The starting design was a nanobody (VHH) of 122 residues, modelled against a bacterial phosphoribosyl-AMP cyclohydrolase with all three CDRs and part of its framework facing the enzyme. Every structure and outcome described here was computed, and none has been tested experimentally.

Target sequence: MSRPTPRTPSPPPSSLDPAVAGRLKRNADGLVAAVAQQYDTGEVLMLGWMDDEALHRTLTTGRCTYWSRSRGEYWVKGDTSGHFQWVKSVALDCDGDTVLVKVDQVGAACHTGDRTCFDSGQLALDG

Starting nanobody: QVQLVESGGGSVQAGGSLRLSCAASGSLAEIGAVGWYRQAPGKQRELVAAIDNLGNAGYADFVKGRFTISRDNAKNTVYLQMNSLKPEDTAVYYCKARRVFLGRGYRVEEYWGQGTQVTVSS

Here is the predicted structure of the unmutated complex.
Amino acid sequence: MSRPTPRTPSPPPSSLDPAVAGRLKRNADGLVAAVAQQYDTGEVLMLGWMDDEALHRTLTTGRCTYWSRSRGEYWVKGDTSGHFQWVKSVALDCDGDTVLVKVDQVGAACHTGDRTCFDSGQLALDG
Amino acid sequence: QVQLVESGGGSVQAGGSLRLSCAASGSLAEIGAVGWYRQAPGKQRELVAAIDNLGNAGYADFVKGRFTISRDNAKNTVYLQMNSLKPEDTAVYYCKARRVFLGRGYRVEEYWGQGTQVTVSS
Repeated sequence: MSRPTPRTPSPPPSSLDPAVAGRLKRNADGLVAAVAQQYDTGEVLMLGWMDDEALHRTLTTGRCTYWSRSRGEYWVKGDTSGHFQWVKSVALDCDGDTVLVKVDQVGAACHTGDRTCFDSGQLALDG
Repeated sequence: QVQLVESGGGSVQAGGSLRLSCAASGSLAEIGAVGWYRQAPGKQRELVAAIDNLGNAGYADFVKGRFTISRDNAKNTVYLQMNSLKPEDTAVYYCKARRVFLGRGYRVEEYWGQGTQVTVSS
């Protein structure tokens, strides 16, 4: 007697342009890293994660949109805090496993109230 | 080319309400996000609220639930309902639209309206 083959979960549907989707090198969870950088100062604001649909929304709405690994949902940066991330440009890295999003960040990027998520976490260098 | 026309500004007493409209000349469904900005005399232009083409809305902290942004794609119009107005809300209000062109190099075009004056008297 054979058991039924377990079903593989389907990926969420996405409207992402297939030419863009074909360039992505996703991790085991179907995500790419997304680095948010202030477009004029060059400061690195935060790192988030995107699946195909989050990237699609970022490209088409002009509002930077991430996938929350812990909550299993999309979130649009600034909808709760008012600290919007307006998309200025989007680029893939050379391997396609990271997205650089140049943004106009309104106010603090971090939920801590800091301008960047790296402001309070400096590590000592040993030398 | 997208043209934006704001309307609905005017003078109102503190505590009053106004509804601003931003009418687009092209299909609003092809416009990714619309934001309302304001600029008081001697101040920098600041974001008030934004809504994207999926209906997600966000607000600046200083409006504190007094303003509501909405969009009506059938009328190609975005609205800003402003309640409990204060004298510090006095400013020229501008709408800005963003259109994203998918293709080689991905482009974003931004369009501004001419502005509409809101004056709140104490």

Residues are numbered sequentially along each chain, not by an antibody scheme. The nanobody straddled the end of a target helix, Arg57 to Thr61, and a neighbouring strand carrying Trp86, Val87 and Lys88. Binder residues Asp52, Leu54, Val100, Leu102 and Tyr106 lay against the helix, while Ala33, Tyr37, Leu47, Ala50 and Arg98 gathered around the target's Trp86. A backbone hydrogen bond joined Ala33 to target Thr61, and binder Glu110 formed a salt bridge with target Lys88. All substitutions were made in the nanobody, each time on the best design so far, termed the baseline.

## Variant 1: Gly32Leu/Asp52Thr/Asn53Gln

Gly32 in CDR1 and Asn53 in CDR2 only grazed target Thr60 and Thr61, while Asp52 rested against Thr61. The variant ranked far worse than the starting design and could not be placed reliably. Added bulk beside the helix or loss of the aspartate may have been responsible.

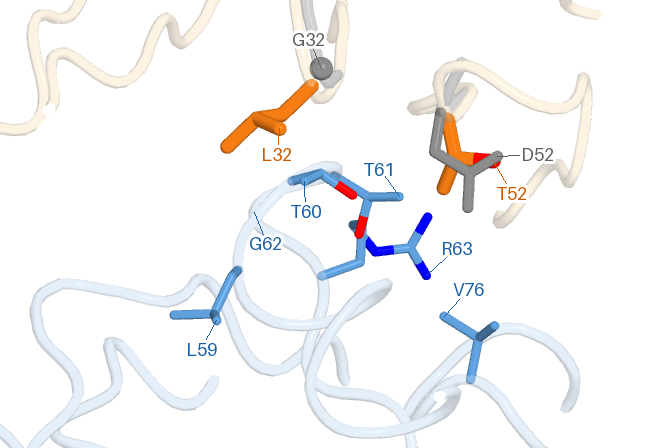
Asp52Thr and Gly32Leu overlaid on the baseline pose, with old side chains in gray, new ones in orange and target residues, including Thr60, Thr61 and Arg63, in blue. These views use one predicted model apiece and draw its polar contacts as dashes; the discussion ignores those that don't recur across predictions.

## Variant 2: Ala50Trp/Leu54Ser/Gly58Ile

Within CDR2, Ala50 touched target Trp86, Leu54 covered Arg57 and Thr61, and Gly58 brushed Asp79 and Phe84. This combination came out far behind in the prediction, with no dependable binding mode. It may have crowded the target's aromatic rings while removing nonpolar contact from the helix.

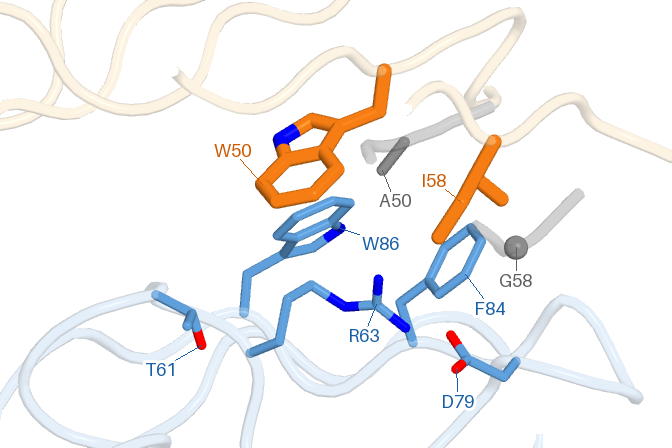
Ala50Trp and Gly58Ile beside target Asp79, Phe84 and Trp86.

## Variant 3: Asp52Val

Asp52, adjoining target Thr61, was here replaced alone. The variant underperformed severely in silico, and its position on the target became uncertain. A branched, nonpolar side chain probably made a poor replacement for a carboxylate near the target's polar Thr61 and positively charged Arg63.

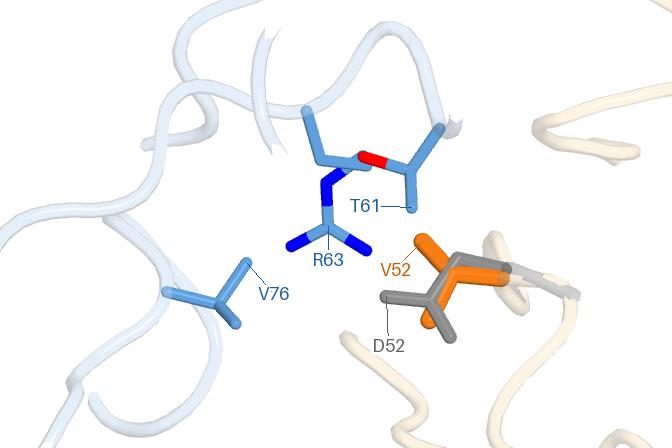
Asp52Val superimposed on the baseline pose, with target Thr61, Arg63 and Val76.

## Variant 4: Ala33Ser/Val34Met/Val100Ile

In CDR1, Ala33 bonded to the backbone of target Thr61 and touched Trp86, whereas Val34 made no consistent contact. Val100 in CDR3 lay against target Thr60. The variant ranked better and became the baseline.

Ile100 now met Thr61, Ser33 only skimmed its two neighbours, and Met34 stayed out of the interface. Binder Asn53, Arg98 and Tyr106 gained hydrogen bonds to the target backbone at Thr60, Gly62 and Leu59, respectively. Arg98 no longer sat close to the like-charged Lys88, although Tyr37 lost its bond to Trp86. Closer seating on the helix end may explain the gain, which this variant alone could not assign to one substitution.

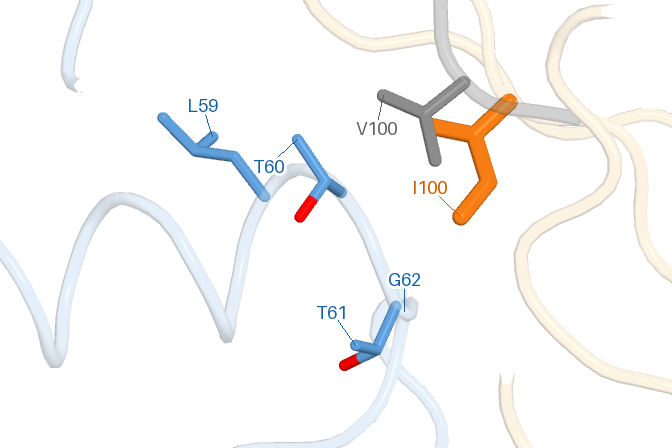
Val100Ile against target residues Leu59 to Gly62.

## Variant 5: Leu54Ile/Gly58Arg/Arg98Lys

Leu54 lay across target Arg57 and Thr61, and Gly58 lightly touched Arg63, Asp79 and Phe84. Arg98 leaned on target Trp86 and bonded to the backbone of Gly62 and Val87. Predicted binding was much weaker, and no credible complex emerged. An arginine in place of glycine might have crowded or repelled Arg63, but the three effects could not be separated.

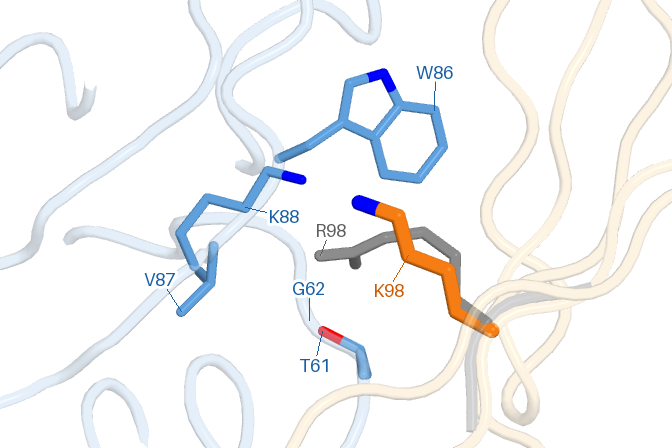
Arg98Lys overlaid on the baseline pose near target Gly62, Trp86 and Val87.

## Variant 6: Asn56Asp

Asn56 in CDR2 made only glancing contact with target Arg63, Val76 and Asp79. Its acidic counterpart came out ahead in the prediction and was carried forward. Asp56 formed a salt bridge with Arg63 and settled against Val76, while binder Tyr59 gained a backbone hydrogen bond with target Gly82. These gains apparently outweighed the nearby negative charge of Asp79.

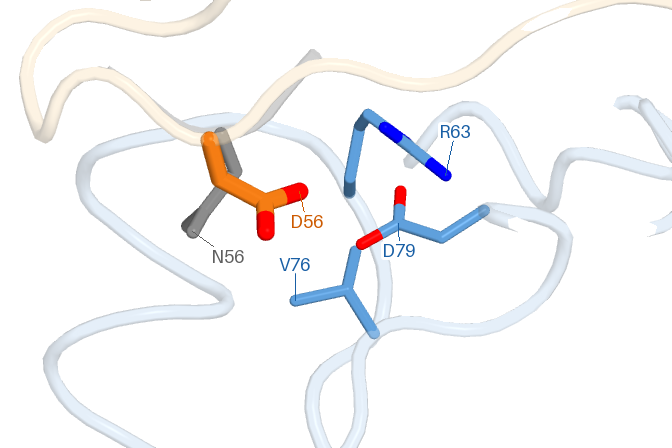
Asn56Asp among target Arg63, Val76 and Asp79.

## Variant 7: Gly58Ala

This substitution added a methyl group where Gly58 had skirted target Arg63, Asp79 and Phe84. It ranked far worse than the baseline. Ala58 reached Phe84, but binder Ala50 lost contact with that ring and Tyr59 lost its bond to target Gly82. In this background, the new contact seems to have displaced more valuable ones.

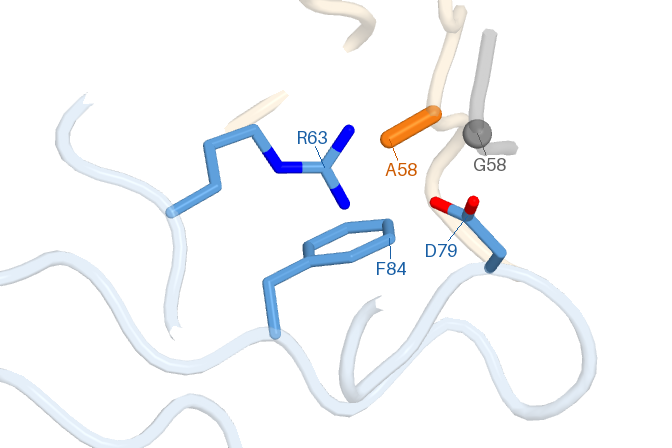
Gly58Ala near target Arg63, Asp79 and Phe84.

## Variant 8: Ile100Val

Ile100, which rested on target Thr61, was returned to the original valine. The reversion fell far behind in the prediction and gave no trustworthy placement. The extra carbon of isoleucine therefore mattered in this baseline, plausibly by filling space at the helix end.

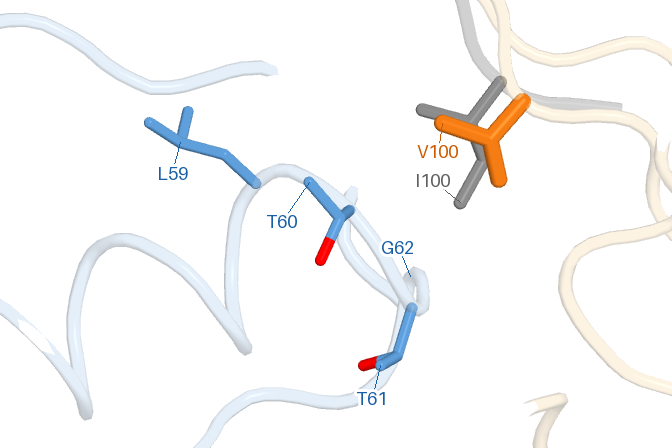
Ile100Val alongside target Leu59, Thr60, Thr61 and Gly62.

## Variant 9: Arg98Gln

Arg98 in CDR3 lay on target Trp86 and donated hydrogen bonds to the backbone of Gly62 and Val87. With glutamine, the nanobody was predicted to bind more tightly, and this became the baseline.

Gln98 kept the Gly62 bond and fitted against both Gly62 and Trp86. Binder Ser33 gained hydrogen bonds to the backbone of target Thr61, and Leu47 reached Gly82, although the salt bridge from Asp56 to Arg63 disappeared. A shorter, neutral side chain may have let CDR1 settle closer to the helix.

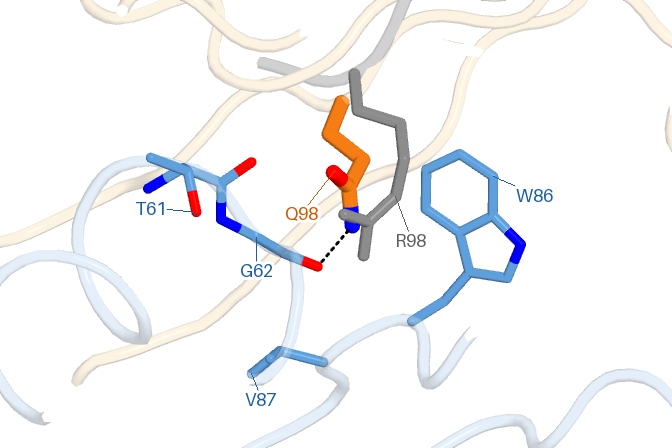
Arg98Gln with target Thr61, Gly62, Trp86 and Val87.

## Variant 10: Tyr106Trp

Tyr106 in CDR3 bonded to the backbone of target Leu59 and covered Leu59, Val87, Ser89 and Val90. Tryptophan underperformed in silico. It preserved those interactions and also reached Lys88, but binder Val108 lost contact with Val87, suggesting that the larger ring disturbed neighbouring packing.

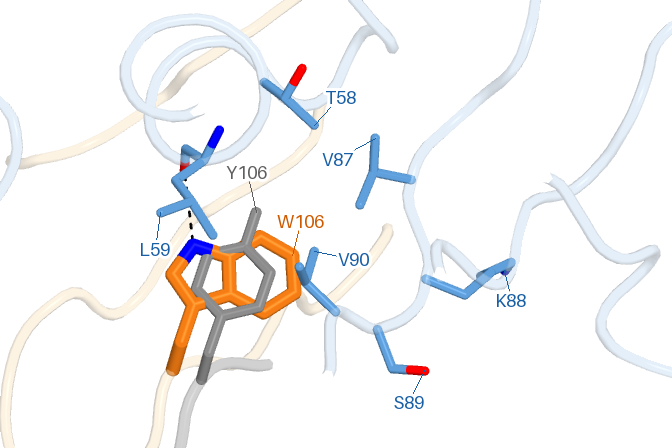
Tyr106Trp beside target Leu59 and Val87 to Val90.

## Variant 11: Tyr106Phe

Phenylalanine removed only the hydroxyl of Tyr106, the residue bonded to the backbone of target Leu59. The variant ranked worse. The ring kept its neighbours, but the hydrogen bond vanished, as did the contact between binder Val108 and target Val87. Tyrosine appeared to offer both a suitable size and a hydrogen bond donor.

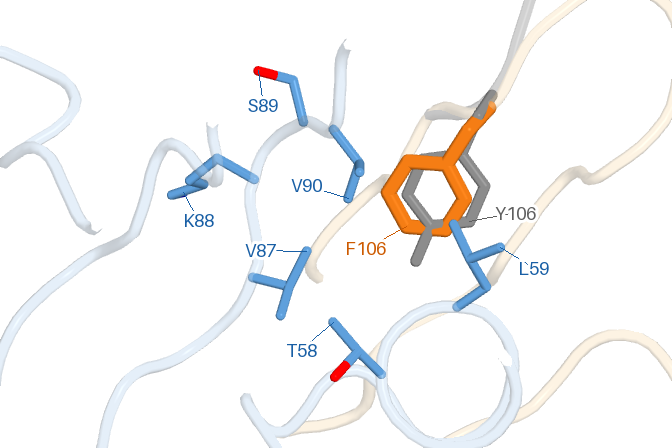
Tyr106Phe with target Leu59, Val87, Ser89 and Val90.

## Variant 12: Leu54Glu

Leu54, lying over target Arg57 and Thr61, was exchanged for an acidic residue. The variant was predicted to bind far more weakly, and its orientation was left unresolved. Although glutamate could in principle pair with Arg57, this site probably favored nonpolar contact with the arginine's aliphatic stem and the threonine's methyl group.

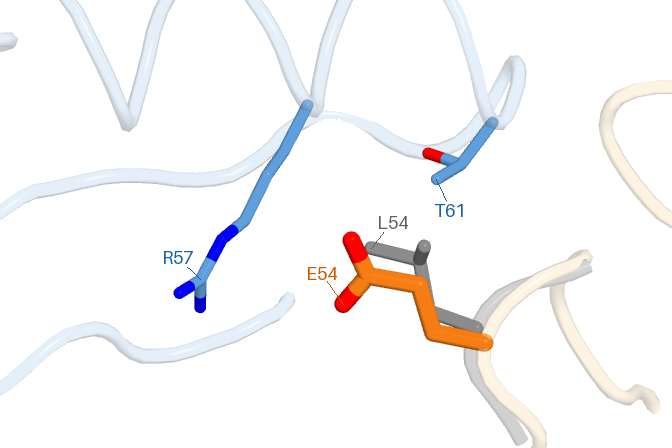
Leu54Glu superimposed on the baseline pose beside target Arg57 and Thr61.

## Variant 13: Asn53Lys/Tyr59Leu/Tyr106Gly

Asn53 grazed target Thr60 and Thr61, Tyr59 shared backbone hydrogen bonds with Asp79 and Gly82, and Tyr106 spanned the patch between Leu59 and Val90. Together, the substitutions ranked far worse. Lys53 bonded to the Thr60 backbone, but Leu59 and Gly106 of the binder retained only faint contacts, and Gln98 lost its bond to target Gly62. Removing both tyrosines probably cost more than the lysine supplied.

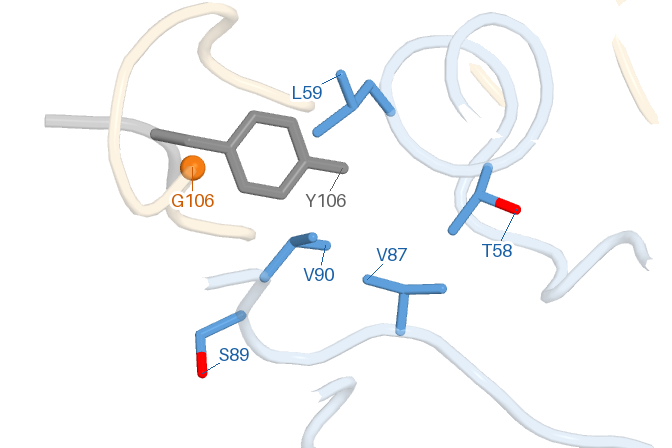
Tyr106Gly opposite target Leu59, Val87, Ser89 and Val90.

## Variant 14: Gly32Tyr/Asp56Gln/Val108Ile

Gly32 sat at the edge of target Thr60 and Thr61, Asp56 lay near the like-charged Asp79, and Val108 in CDR3 touched Val87. The prediction put this variant far behind, without a reliable arrangement of the two chains. Both variants that enlarged Gly32 thus fared badly, hinting at limited room there, though neither isolated that change.

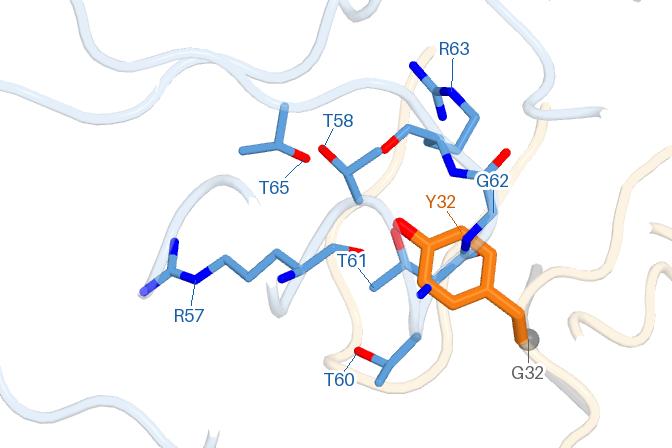
Gly32Tyr overlaid on the baseline pose near target Thr60, Thr61 and Arg63.

## Variant 15: Ala50Leu

Ala50 nestled against target Phe84 and Trp86. Leucine underperformed by a wide margin in silico. It touched both rings and Arg63, and binder Asp52 and Asp56 gained a salt bridge and a hydrogen bond, respectively, with that arginine. However, binder Leu47 and Tyr59 both lost their hold on target Gly82, so the added bulk may have pushed that loop away.

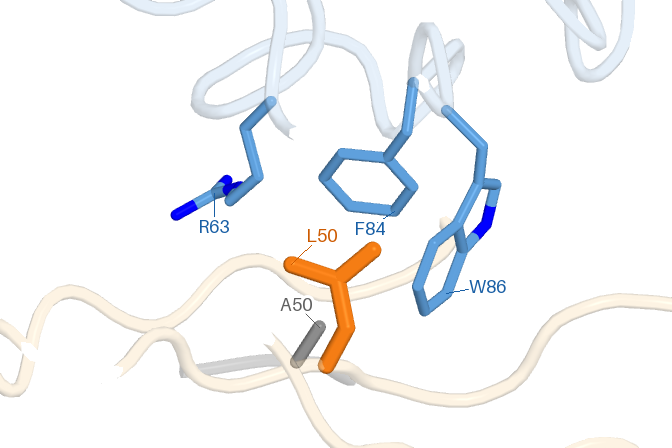
Ala50Leu against target Arg63, Phe84 and Trp86.

## Variant 16: Gln98Leu

Gln98 contacted target Gly62 and Trp86 and bonded to the Gly62 backbone. Leucine ranked about level with it, and glutamine was retained. Leu98 kept both contacts without the hydrogen bond, while binder Asp56 gained contact with Val76 and Val108 lost Val87. Filling this space with a neutral side chain seemed to matter more than the bond itself.

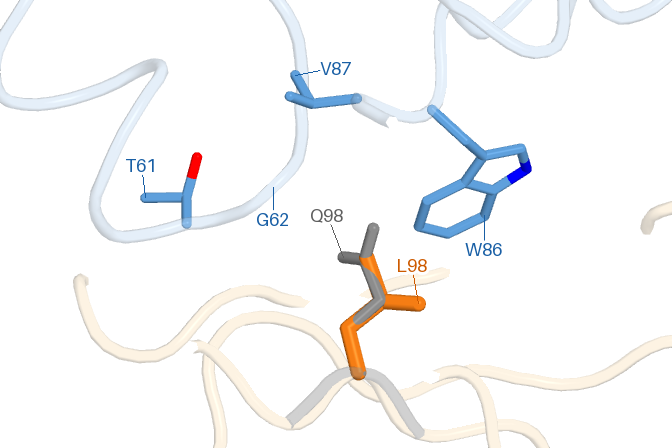
Gln98Leu near target Gly62, Trp86 and Val87.

## Variant 17: Gly58Ala

Gly58, now only skimming target Asp79 and Phe84, was again replaced by alanine. The variant outperformed the baseline in silico and was kept. Ala58 and Ser33 both met Phe84, while binder Leu47 moved from that ring to target Val106. Binder Asp52 exchanged contact with Thr61 for Arg63, and Tyr106 lost Ser89.

Unlike in variant 7, Ala50 kept its contact with Phe84 and Tyr59 its bond to Gly82. The two backgrounds differed only by Arg98Gln, which may have seated the nanobody so that the methyl group could fit.

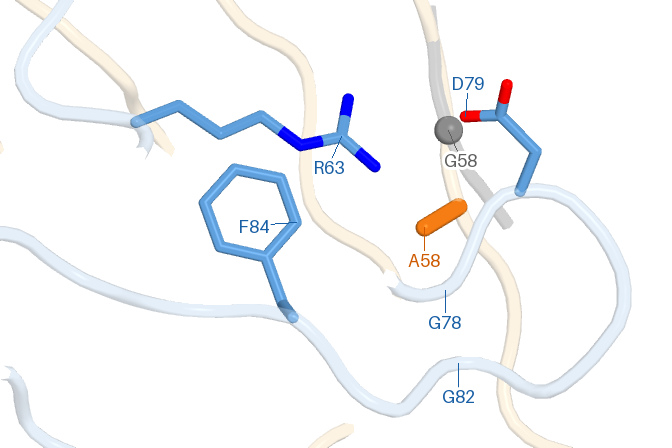
Gly58Ala with target Arg63, Asp79, Gly82 and Phe84.

## The resulting design and the target's preferences

Variant 17 was the best design overall. It carried Ala33Ser/Val34Met/Asn56Asp/Gly58Ala/Arg98Gln/Val100Ile, ranked far better than the start and had a confidently predicted interface.

Final nanobody: QVQLVESGGGSVQAGGSLRLSCAASGSLAEIGSMGWYRQAPGKQRELVAAIDNLGDAAYADFVKGRFTISRDNAKNTVYLQMNSLKPEDTAVYYCKAQRIFLGRGYRVEEYWGQGTQVTVSS

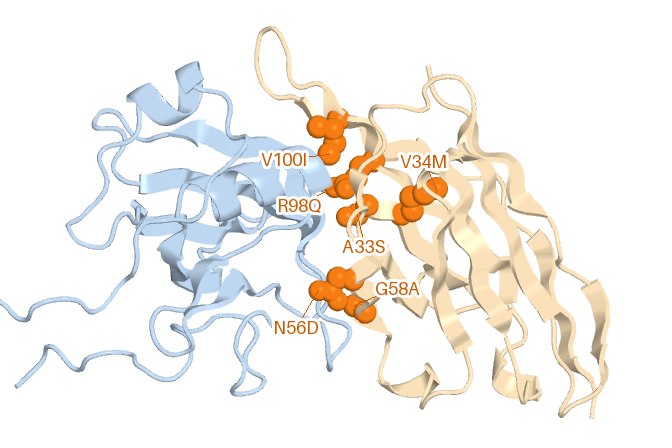
The whole final complex, with the target in pale blue, the binder in pale orange and side chains that differ from the start as orange spheres.

The predictions favored a binder that hydrogen bonded to the exposed backbone at the target's helix end, Leu59 to Gly62, here through Ser33, Asn53, Gln98 and Tyr106. Around these bonds, the preferred binder residues were leucine over glutamate at 54, isoleucine over valine at 100, and tyrosine over phenylalanine or tryptophan at 106. Position 98 did best with a neutral, medium-sized side chain, either glutamine or leucine.

The target's Phe84 and Trp86 were best met by small residues at binder positions 33, 50 and 58, supported by Tyr37, although alanine at 58 helped only once glutamine had replaced Arg98. Complementary charges completed the interface: binder Asp52 and Asp56 lay by target Arg63, Lys96 paired with target Asp104, and Glu110 with target Lys88, though the last two pairs were never varied.

The predictions argued against bulk at binder position 50, replacement of Asp52 and, less certainly, large residues at 32 and 58. They also disfavored changes that broke the backbone bond between binder Tyr59 and target Gly82, even when new contacts formed in exchange.